Mutating a minibinder against a desulfoferrodoxin iron-binding domain

The target is a desulfoferrodoxin ferrous iron-binding domain-containing protein. The site is a set of beta strands, rich in hydrophobic side chains, together with the loops around them. An 81-residue minibinder meets it mainly through its second helix, its second strand and the loop after that strand.

Target sequence: MEKAYKEPTFLTDKNHIIVLEAIIGAANAAIPDSLEPFEVLVPNTSDGAAEKHLPIIETNGSHVTVKVGSNSHPMSEEHSISFVCLLTQAGEVMRVYLSPDCEPVAHFTVEKGDAPAAAYAYCNLHGFWKTEA

Starting binder sequence: GIIFPLPLDEDGDESNYMTKEEIRQILKDNGITSEVIVNVLYKLIQKLYEWMKEEGIKYIELRQFEINSNELRALLEAEKQ

Co-folded model of the target and the binder:
Amino acid sequence: MEKAYKEPTFLTDKNHIIVLEAIIGAANAAIPDSLEPFEVLVPNTSDGAAEKHLPIIETNGSHVTVKVGSNSHPMSEEHSISFVCLLTQAGEVMRVYLSPDCEPVAHFTVEKGDAPAAAYAYCNLHGFWKTEA
Amino acid sequence: GIIFPLPLDEDGDESNYMTKEEIRQILKDNGITSEVIVNVLYKLIQKLYEWMKEEGIKYIELRQFEINSNELRALLEAEKQ
Repeated sequence: MEKAYKEPTFLTDKNHIIVLEAIIGAANAAIPDSLEPFEVLVPNTSDGAAEKHLPIIETNGSHVTVKVGSNSHPMSEEHSISFVCLLTQAGEVMRVYLSPDCEPVAHFTVEKGDAPAAAYAYCNLHGFWKTEA
Repeated sequence: GIIFPLPLDEDGDESNYMTKEEIRQILKDNGITSEVIVNVLYKLIQKLYEWMKEEGIKYIELRQFEINSNELRALLEAEKQ
């Protein structure tokens, strides 16, 4: 079966106060890279350490675990993973919010016959990170 | 998260654009009363509508994934100085 998904588009403002997903009703349109005062979050472009930020995707049946970093990311109010997102091959985008009290780990359940396509993590200091399944 | 639907009718009539008051009400219904966030969202939404008109796009949905309260607080404190 051909992949049915469209990669999600995330936007943030210059002060990183708000992060939004933009879902566009046109199949082939892409939001410009810059919409002052907002910009598109491009994953894997921060100078943060990849081994602490790249998501690790582990699948067991319908259960998908996403761990943020092969070397576990710190979790404090000043420096933490704010959310983890899973994109599935069927086009579902699922989000788990994390607080500083959490481990940098998110758990997802995917539909039978579906599978992870990519995982994303947002660090409040080092931005957006993506691993393809 | 909070959802901001941005439909654009066939004529691109600006009277259907989401207003600041509508943004403020959506945020308030979700426990957020920040004019900084209202103004930032309004500017983005106006630019998206203009881009939608240029490209012939009839619908964008914005879904809120994060509001960084520490960054907002820091910005508000800096503006008072």

All structures and binding changes here come from a computational model, and none is measured. Each trial makes one mutation in the current lead, the best binder so far, and is compared with it.

In trial 1, if binder Phe65 is changed to Tyr, predicted binding improves. This loop residue sits among target Phe10, Val19, Glu21, Phe83, Cys85 and Arg95. Tyrosine keeps those neighbours and the backbone hydrogen bond to Val19, and adds a hydrogen bond to Glu21, although a backbone bond to target Tyr97 drops out. A hydrophobic pocket with a charged rim probably suits a ring with a polar tip. Tyr65 is carried forward.

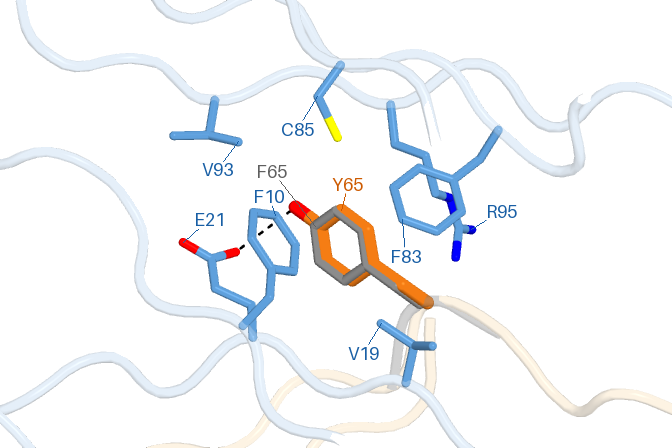
Binder Phe65 (gray) to Tyr (orange), with target residues in blue, including Phe10, Glu21, Phe83 and Arg95. Throughout, dashed lines are the polar contacts of just the one model drawn; the text goes by what most predictions agree on, which may be fewer bonds.

Trial 2 changes binder Val40 to Leu, and what follows is stronger predicted binding. On the second helix, valine touches only target Asp13, whereas leucine also reaches target Ile17, Pro37 and Phe38. The longer side chain plausibly spans a gap to this hydrophobic surface, though contacts shift further along the helix too. Leu40 joins the current lead.

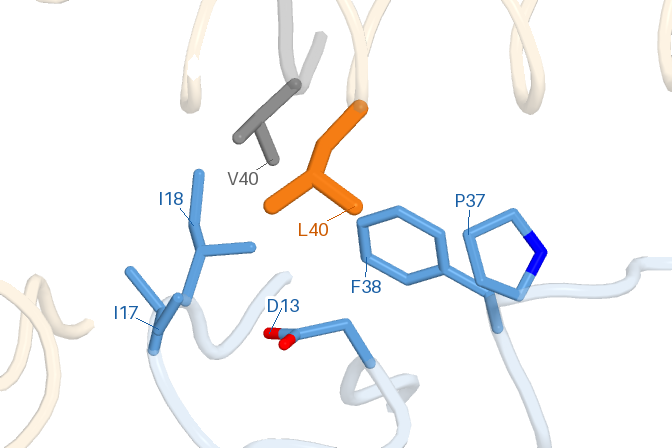
Binder Val40 to Leu, with target Asp13, Ile17, Pro37 and Phe38.

Trial 3, binder Asn70 to Pro, seems not to matter for modelled binding. Asparagine, in the third helix, only grazes target Glu78. Proline rests against target Ile17, but binder Asn68, Leu72 and Leu75 all let go of that residue, so gains and losses may cancel. The current lead stays.

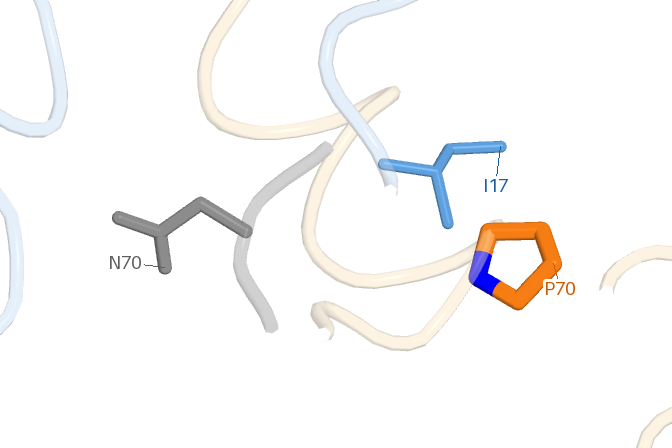
Binder Asn70 to Pro beside target Ile17, with the old binder laid onto the new pose.

Trial 4, binder Leu44 to Trp, leaves predicted affinity below that of the current lead. Leucine on the second helix fits against target Leu11, Leu35 and Phe38. Tryptophan leaves Leu35 and spreads to target Thr12, Asp13, Ile18 and Leu20, while binder Leu40 loses target Asp13 and Phe38, and binder Leu41 loses target Leu20. The bulky ring appears to win its contacts by displacing its neighbours. Leu44 is kept.

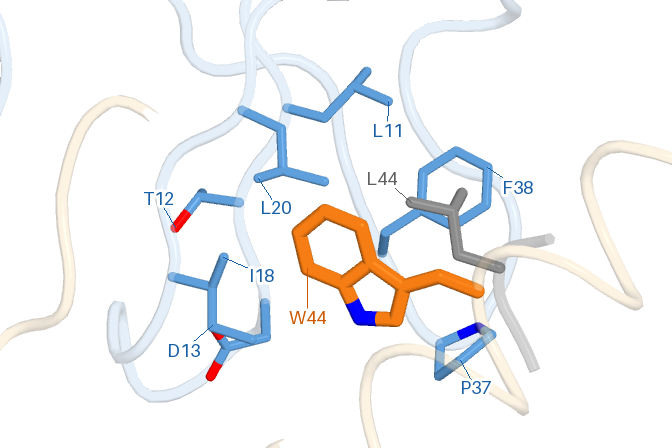
Binder Leu44 to Trp, with target Leu11, Asp13, Ile18, Leu20 and Phe38.

In trial 5, if binder Gln64 is changed to Leu, the prediction is no change in binding. This strand position trades a backbone hydrogen bond to target Tyr97 for hydrophobic contact with target Ile18 and Leu20. The exchange seems roughly even, and Gln64 remains.

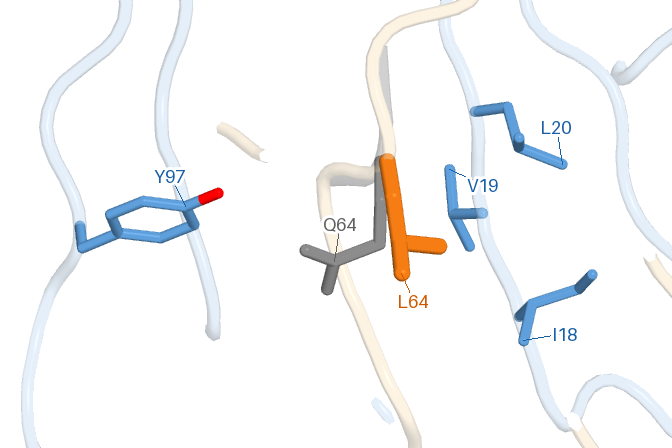
Binder Gln64 to Leu, with target Ile18, Val19, Leu20 and Tyr97.

Trial 6 changes binder Tyr59 to Asn, with no net effect on computed binding. Either residue, on the second strand, hydrogen-bonds through its backbone to the backbone of target Gly25. That bond needs no aromatic ring, which probably explains the tolerance. The mutation is set aside.

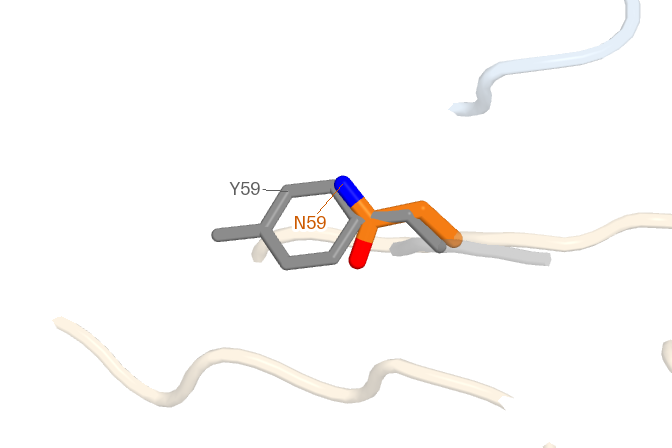
Binder Tyr59 to Asn, with no target residue close enough to be drawn.

Trial 7, binder Glu66 to Lys, appears to make no difference to predicted binding. This loop position keeps its contact and backbone pairing with target Val19. Glutamate also touches target Tyr122 and hydrogen-bonds to target Ser82, whereas lysine simply leans on Ser82. Since reversing the charge is tolerated, charge is unlikely to matter much here. The current lead is unchanged.

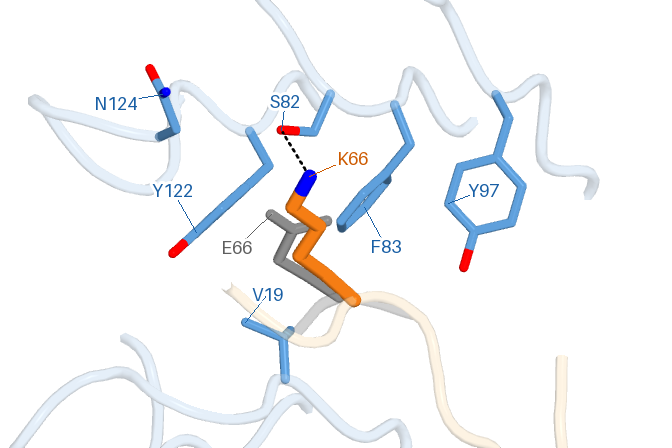
Binder Glu66 to Lys, with target Val19, Ser82 and Tyr122.

Trial 8, binder Tyr65 back to Phe, lowers predicted affinity relative to the current lead. The ring has the same neighbours, but the hydrogen bond to target Glu21 disappears, as does a backbone bond to target Tyr97 seen in the current lead. This agrees with trial 1 in pointing to the hydroxyl as the useful feature. Tyr65 stays.

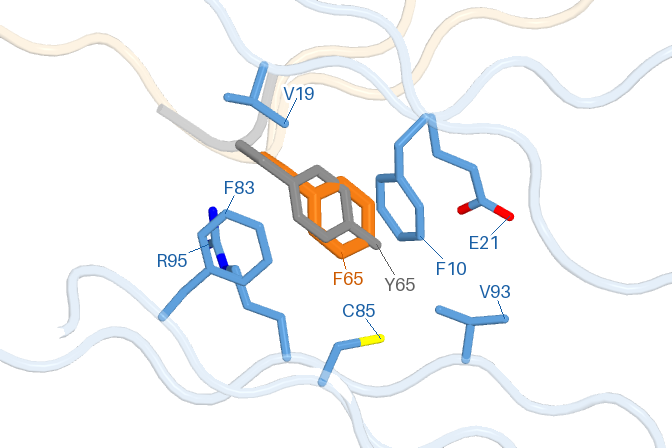
Binder Tyr65 to Phe, with target Phe10, Val19, Glu21, Phe83 and Arg95.

In trial 9, if binder Glu61 is changed to Arg, predicted binding is severely impaired. Glutamate, in the second strand, pairs backbone to backbone with target Ile23. Arginine loses that bond and only brushes target Glu21 and Ile23. Binder Trp51 and Ile57 also come off target Ile24, binder Leu41 leaves target Leu20, and binder Arg63 ends up near the like-charged target Arg95. The strand pairing seems to loosen and take nearby packing with it, though the contacts do not show why arginine causes this. Glu61 is retained.

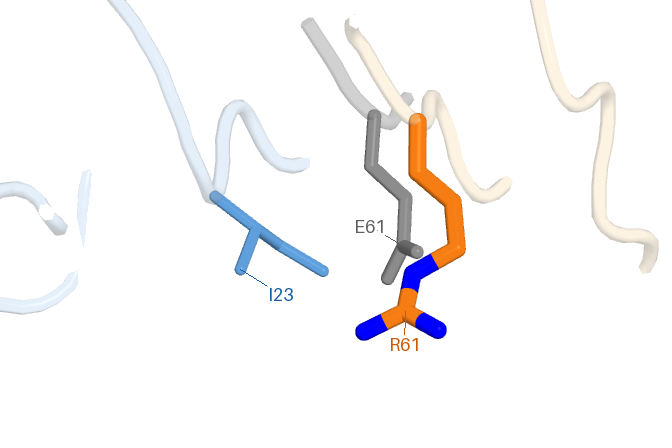
Binder Glu61 to Arg, with target Ile23.

Trial 10 changes binder Lys47 to Ser, and expected binding comes out about the same. Serine gives up contact with target Leu35 but still hydrogen-bonds to the backbone of target Glu36. A small polar residue seems sufficient at this helix position. The current lead keeps Lys47.

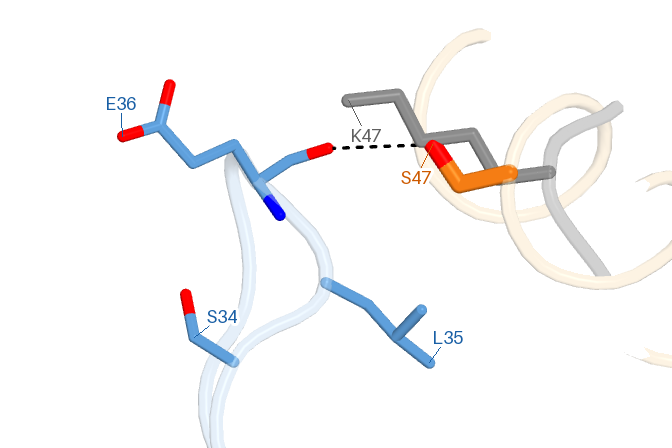
Binder Lys47 to Ser, with target Ser34, Leu35 and Glu36.

Trial 11, binder Glu61 to Val, looks neutral for predicted binding. Valine, which is well suited to strands, preserves the backbone bond to target Ile23. Binder Arg63 again approaches target Arg95, so neither that approach nor removal of the negative charge is enough to explain trial 9. Intact strand pairing is the likelier distinction. Valine is not adopted.

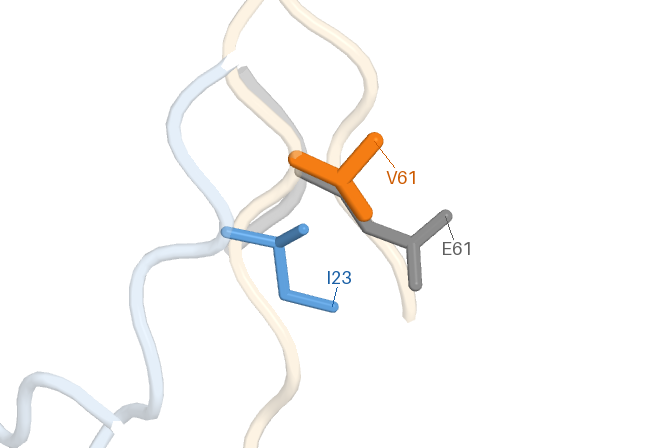
Binder Glu61 to Val, with target Ile23.

Trial 12, binder Arg63 to His, retains the predicted affinity of the current lead. Both residues pair with the backbone of target Glu21 and lie against target Ile23, so this strand position apparently does not need arginine's length or charge. Arg63 stays.

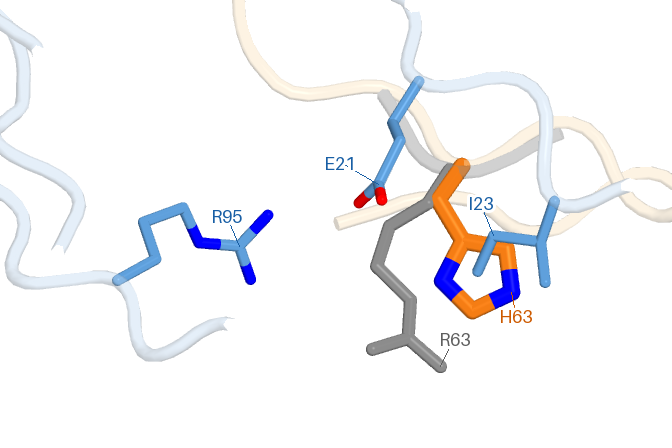
Binder Arg63 to His, with target Glu21, Ile23 and Arg95.

In trial 13, if binder Tyr59 is changed to His, computed binding holds steady. The backbone bond to target Gly25 persists, as it does with asparagine, which again suggests that the side chain contributes little. Tyr59 remains.

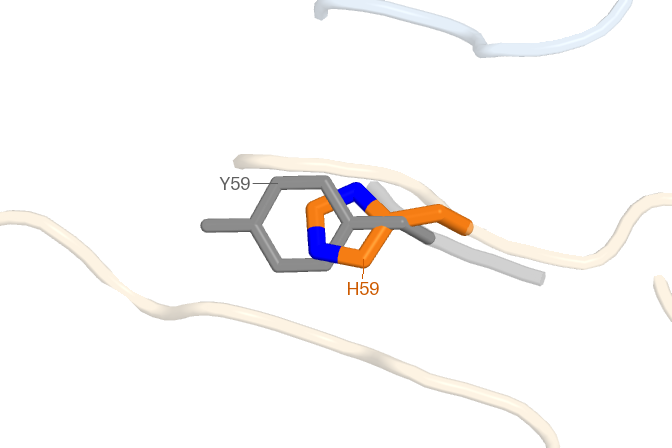
Binder Tyr59 to His, with no target residue near enough to be shown.

Trial 14 changes binder Glu66 to Pro, and what follows is a large gain in predicted binding. Proline has no backbone NH to donate, and the pairing with target Val19 is lost, along with the contacts to target Ser82 and Tyr122. It rests on target Tyr97 instead. Binder Ile37 gains target Ile17 and binder Leu48 gains target Ile31, while backbone bonds from binder Tyr65 to target Tyr97 and from binder Asn68 to target Ile17 disappear.

These exchanges alone do not explain so large a gain. Proline may stiffen the loop in a more favorable path, something neither glutamate nor lysine would do. Consistent with that, binder Ile67 in this design lies against target Val19, Ser82 and Tyr122, the surface that glutamate has vacated. Pro66 is carried forward.

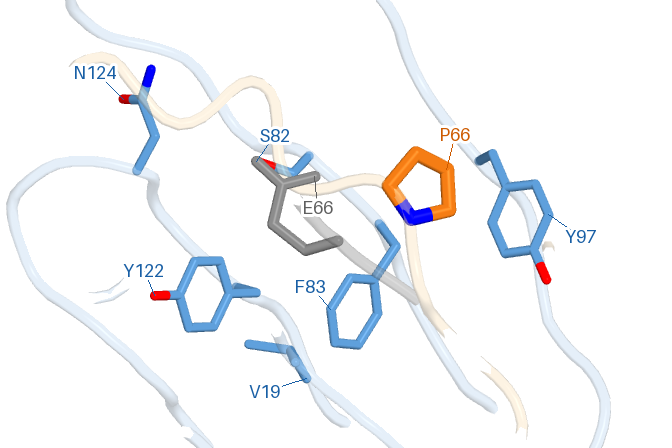
Binder Glu66 to Pro, with target Val19, Ser82, Tyr97 and Tyr122.

Trial 15, binder Lys43 to Val, seems to have no bearing on modelled binding. Both side chains reach from the second helix to target Pro37, suggesting that a short stretch of hydrocarbon is all this contact requires. The current lead stands.

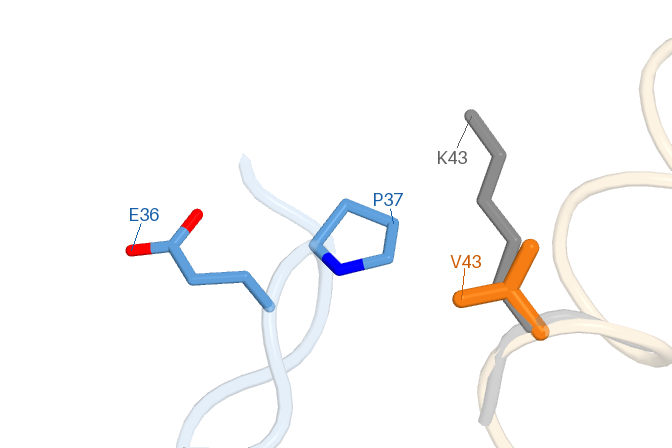
Binder Lys43 to Val, with target Glu36 and Pro37.

Trial 16, binder Trp51 to Phe, leaves predicted affinity level with the current lead. The smaller ring on the second helix keeps target Ile31 and Pro32 but no longer reaches target Ile24, Ala29 or Ala30, and binder Leu48 loses target Ile31. The lost contacts apparently add little, a reminder that touching more residues need not make a better design. Trp51 is kept.

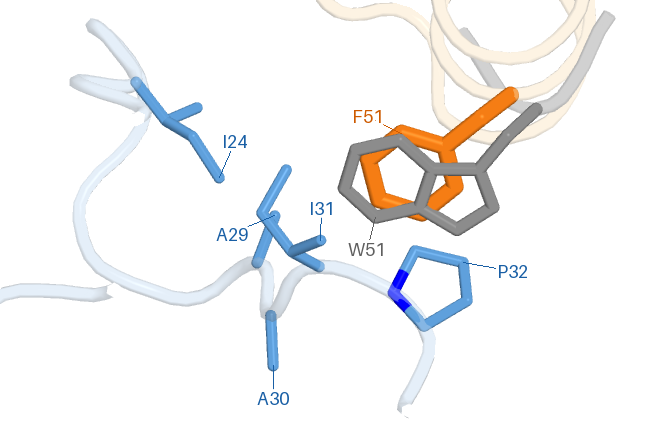
Binder Trp51 to Phe, with target Ile24, Ala29, Ala30, Ile31 and Pro32.

In trial 17, if binder Tyr65 is changed to Phe, now next to Pro66, predicted binding is impaired. Tyrosine here hydrogen-bonds to target Glu21 and Arg95. Phenylalanine forms neither bond and loses its packing against target Val19 and Cys85, although the backbone pairing survives. The hydroxyl thus seems to matter in the altered loop as well, and Tyr65 stays.

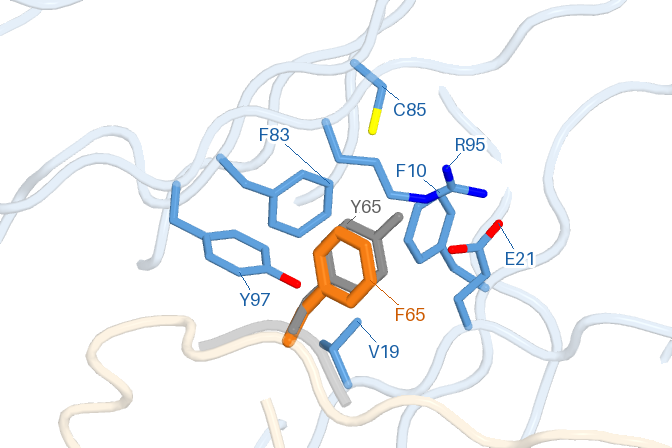
Binder Tyr65 to Phe, with target Val19, Glu21, Cys85, Arg95 and Tyr97.

Trial 18 changes binder Ile67 to Thr, with no net effect on predicted binding. Threonine keeps contact with target Val19 and Tyr122 and the backbone bond to target Ser82, but falls short of target Ile18 and Phe83. A new backbone bond from binder Pro66 to target Ser82 may compensate. Ile67 remains in the loop.

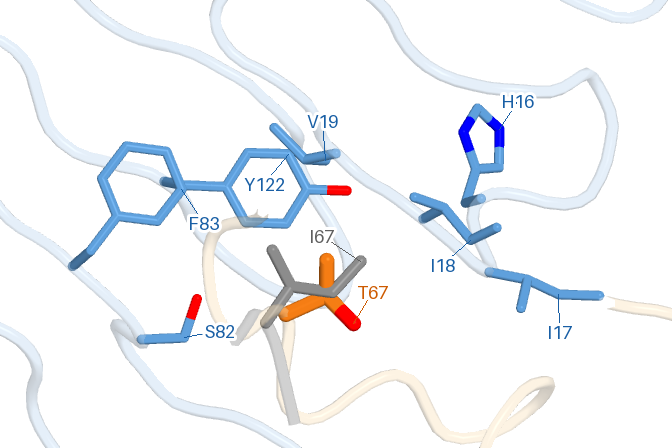
Binder Ile67 to Thr, with target Ile18, Val19, Ser82, Phe83 and Tyr122.

The best design overall is the one from trial 14, which combines Val40 to Leu, Phe65 to Tyr and Glu66 to Pro. It is predicted to bind far better than the starting binder, and its interface is modelled with confidence.

Final binder sequence: GIIFPLPLDEDGDESNYMTKEEIRQILKDNGITSEVIVNLLYKLIQKLYEWMKEEGIKYIELRQYPINSNELRALLEAEKQ

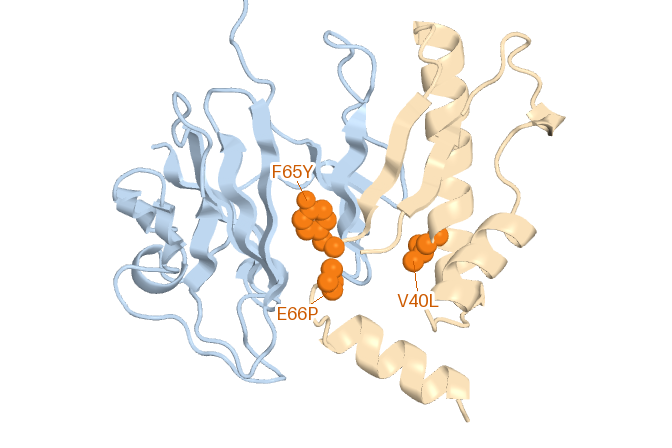
The whole final complex, with the target in pale blue, the binder in pale orange and the changed side chains, Leu40, Tyr65 and Pro66, as orange spheres.

Against this target, the predictions favor a binder loop with tyrosine at position 65, its ring against target Phe10 and Phe83 and its hydroxyl within reach of target Glu21 and Arg95. They strongly favor proline at 66, probably for its effect on loop shape, followed by isoleucine or threonine against target Val19 and Tyr122. In the best model, polar contacts continue beyond this point, including a salt bridge from binder Arg73 to target Glu77 whose contribution is untested.

Along the binder's second strand, the predictions favor intact backbone pairing with target Glu21 and Ile23, with some freedom in the side chains at 59, 61, 63 and 64. On the second helix, they favor leucine at 40 and 44 against the hydrophobic surface around target Phe38, accept tryptophan or phenylalanine at 51, and need no positive charge at 43 or 47. The changes they argue against are tryptophan at 44, which appears to crowd its neighbours, removal of the hydroxyl at 65, and above all arginine at 61, where the modelled pairing with target Ile23 is lost.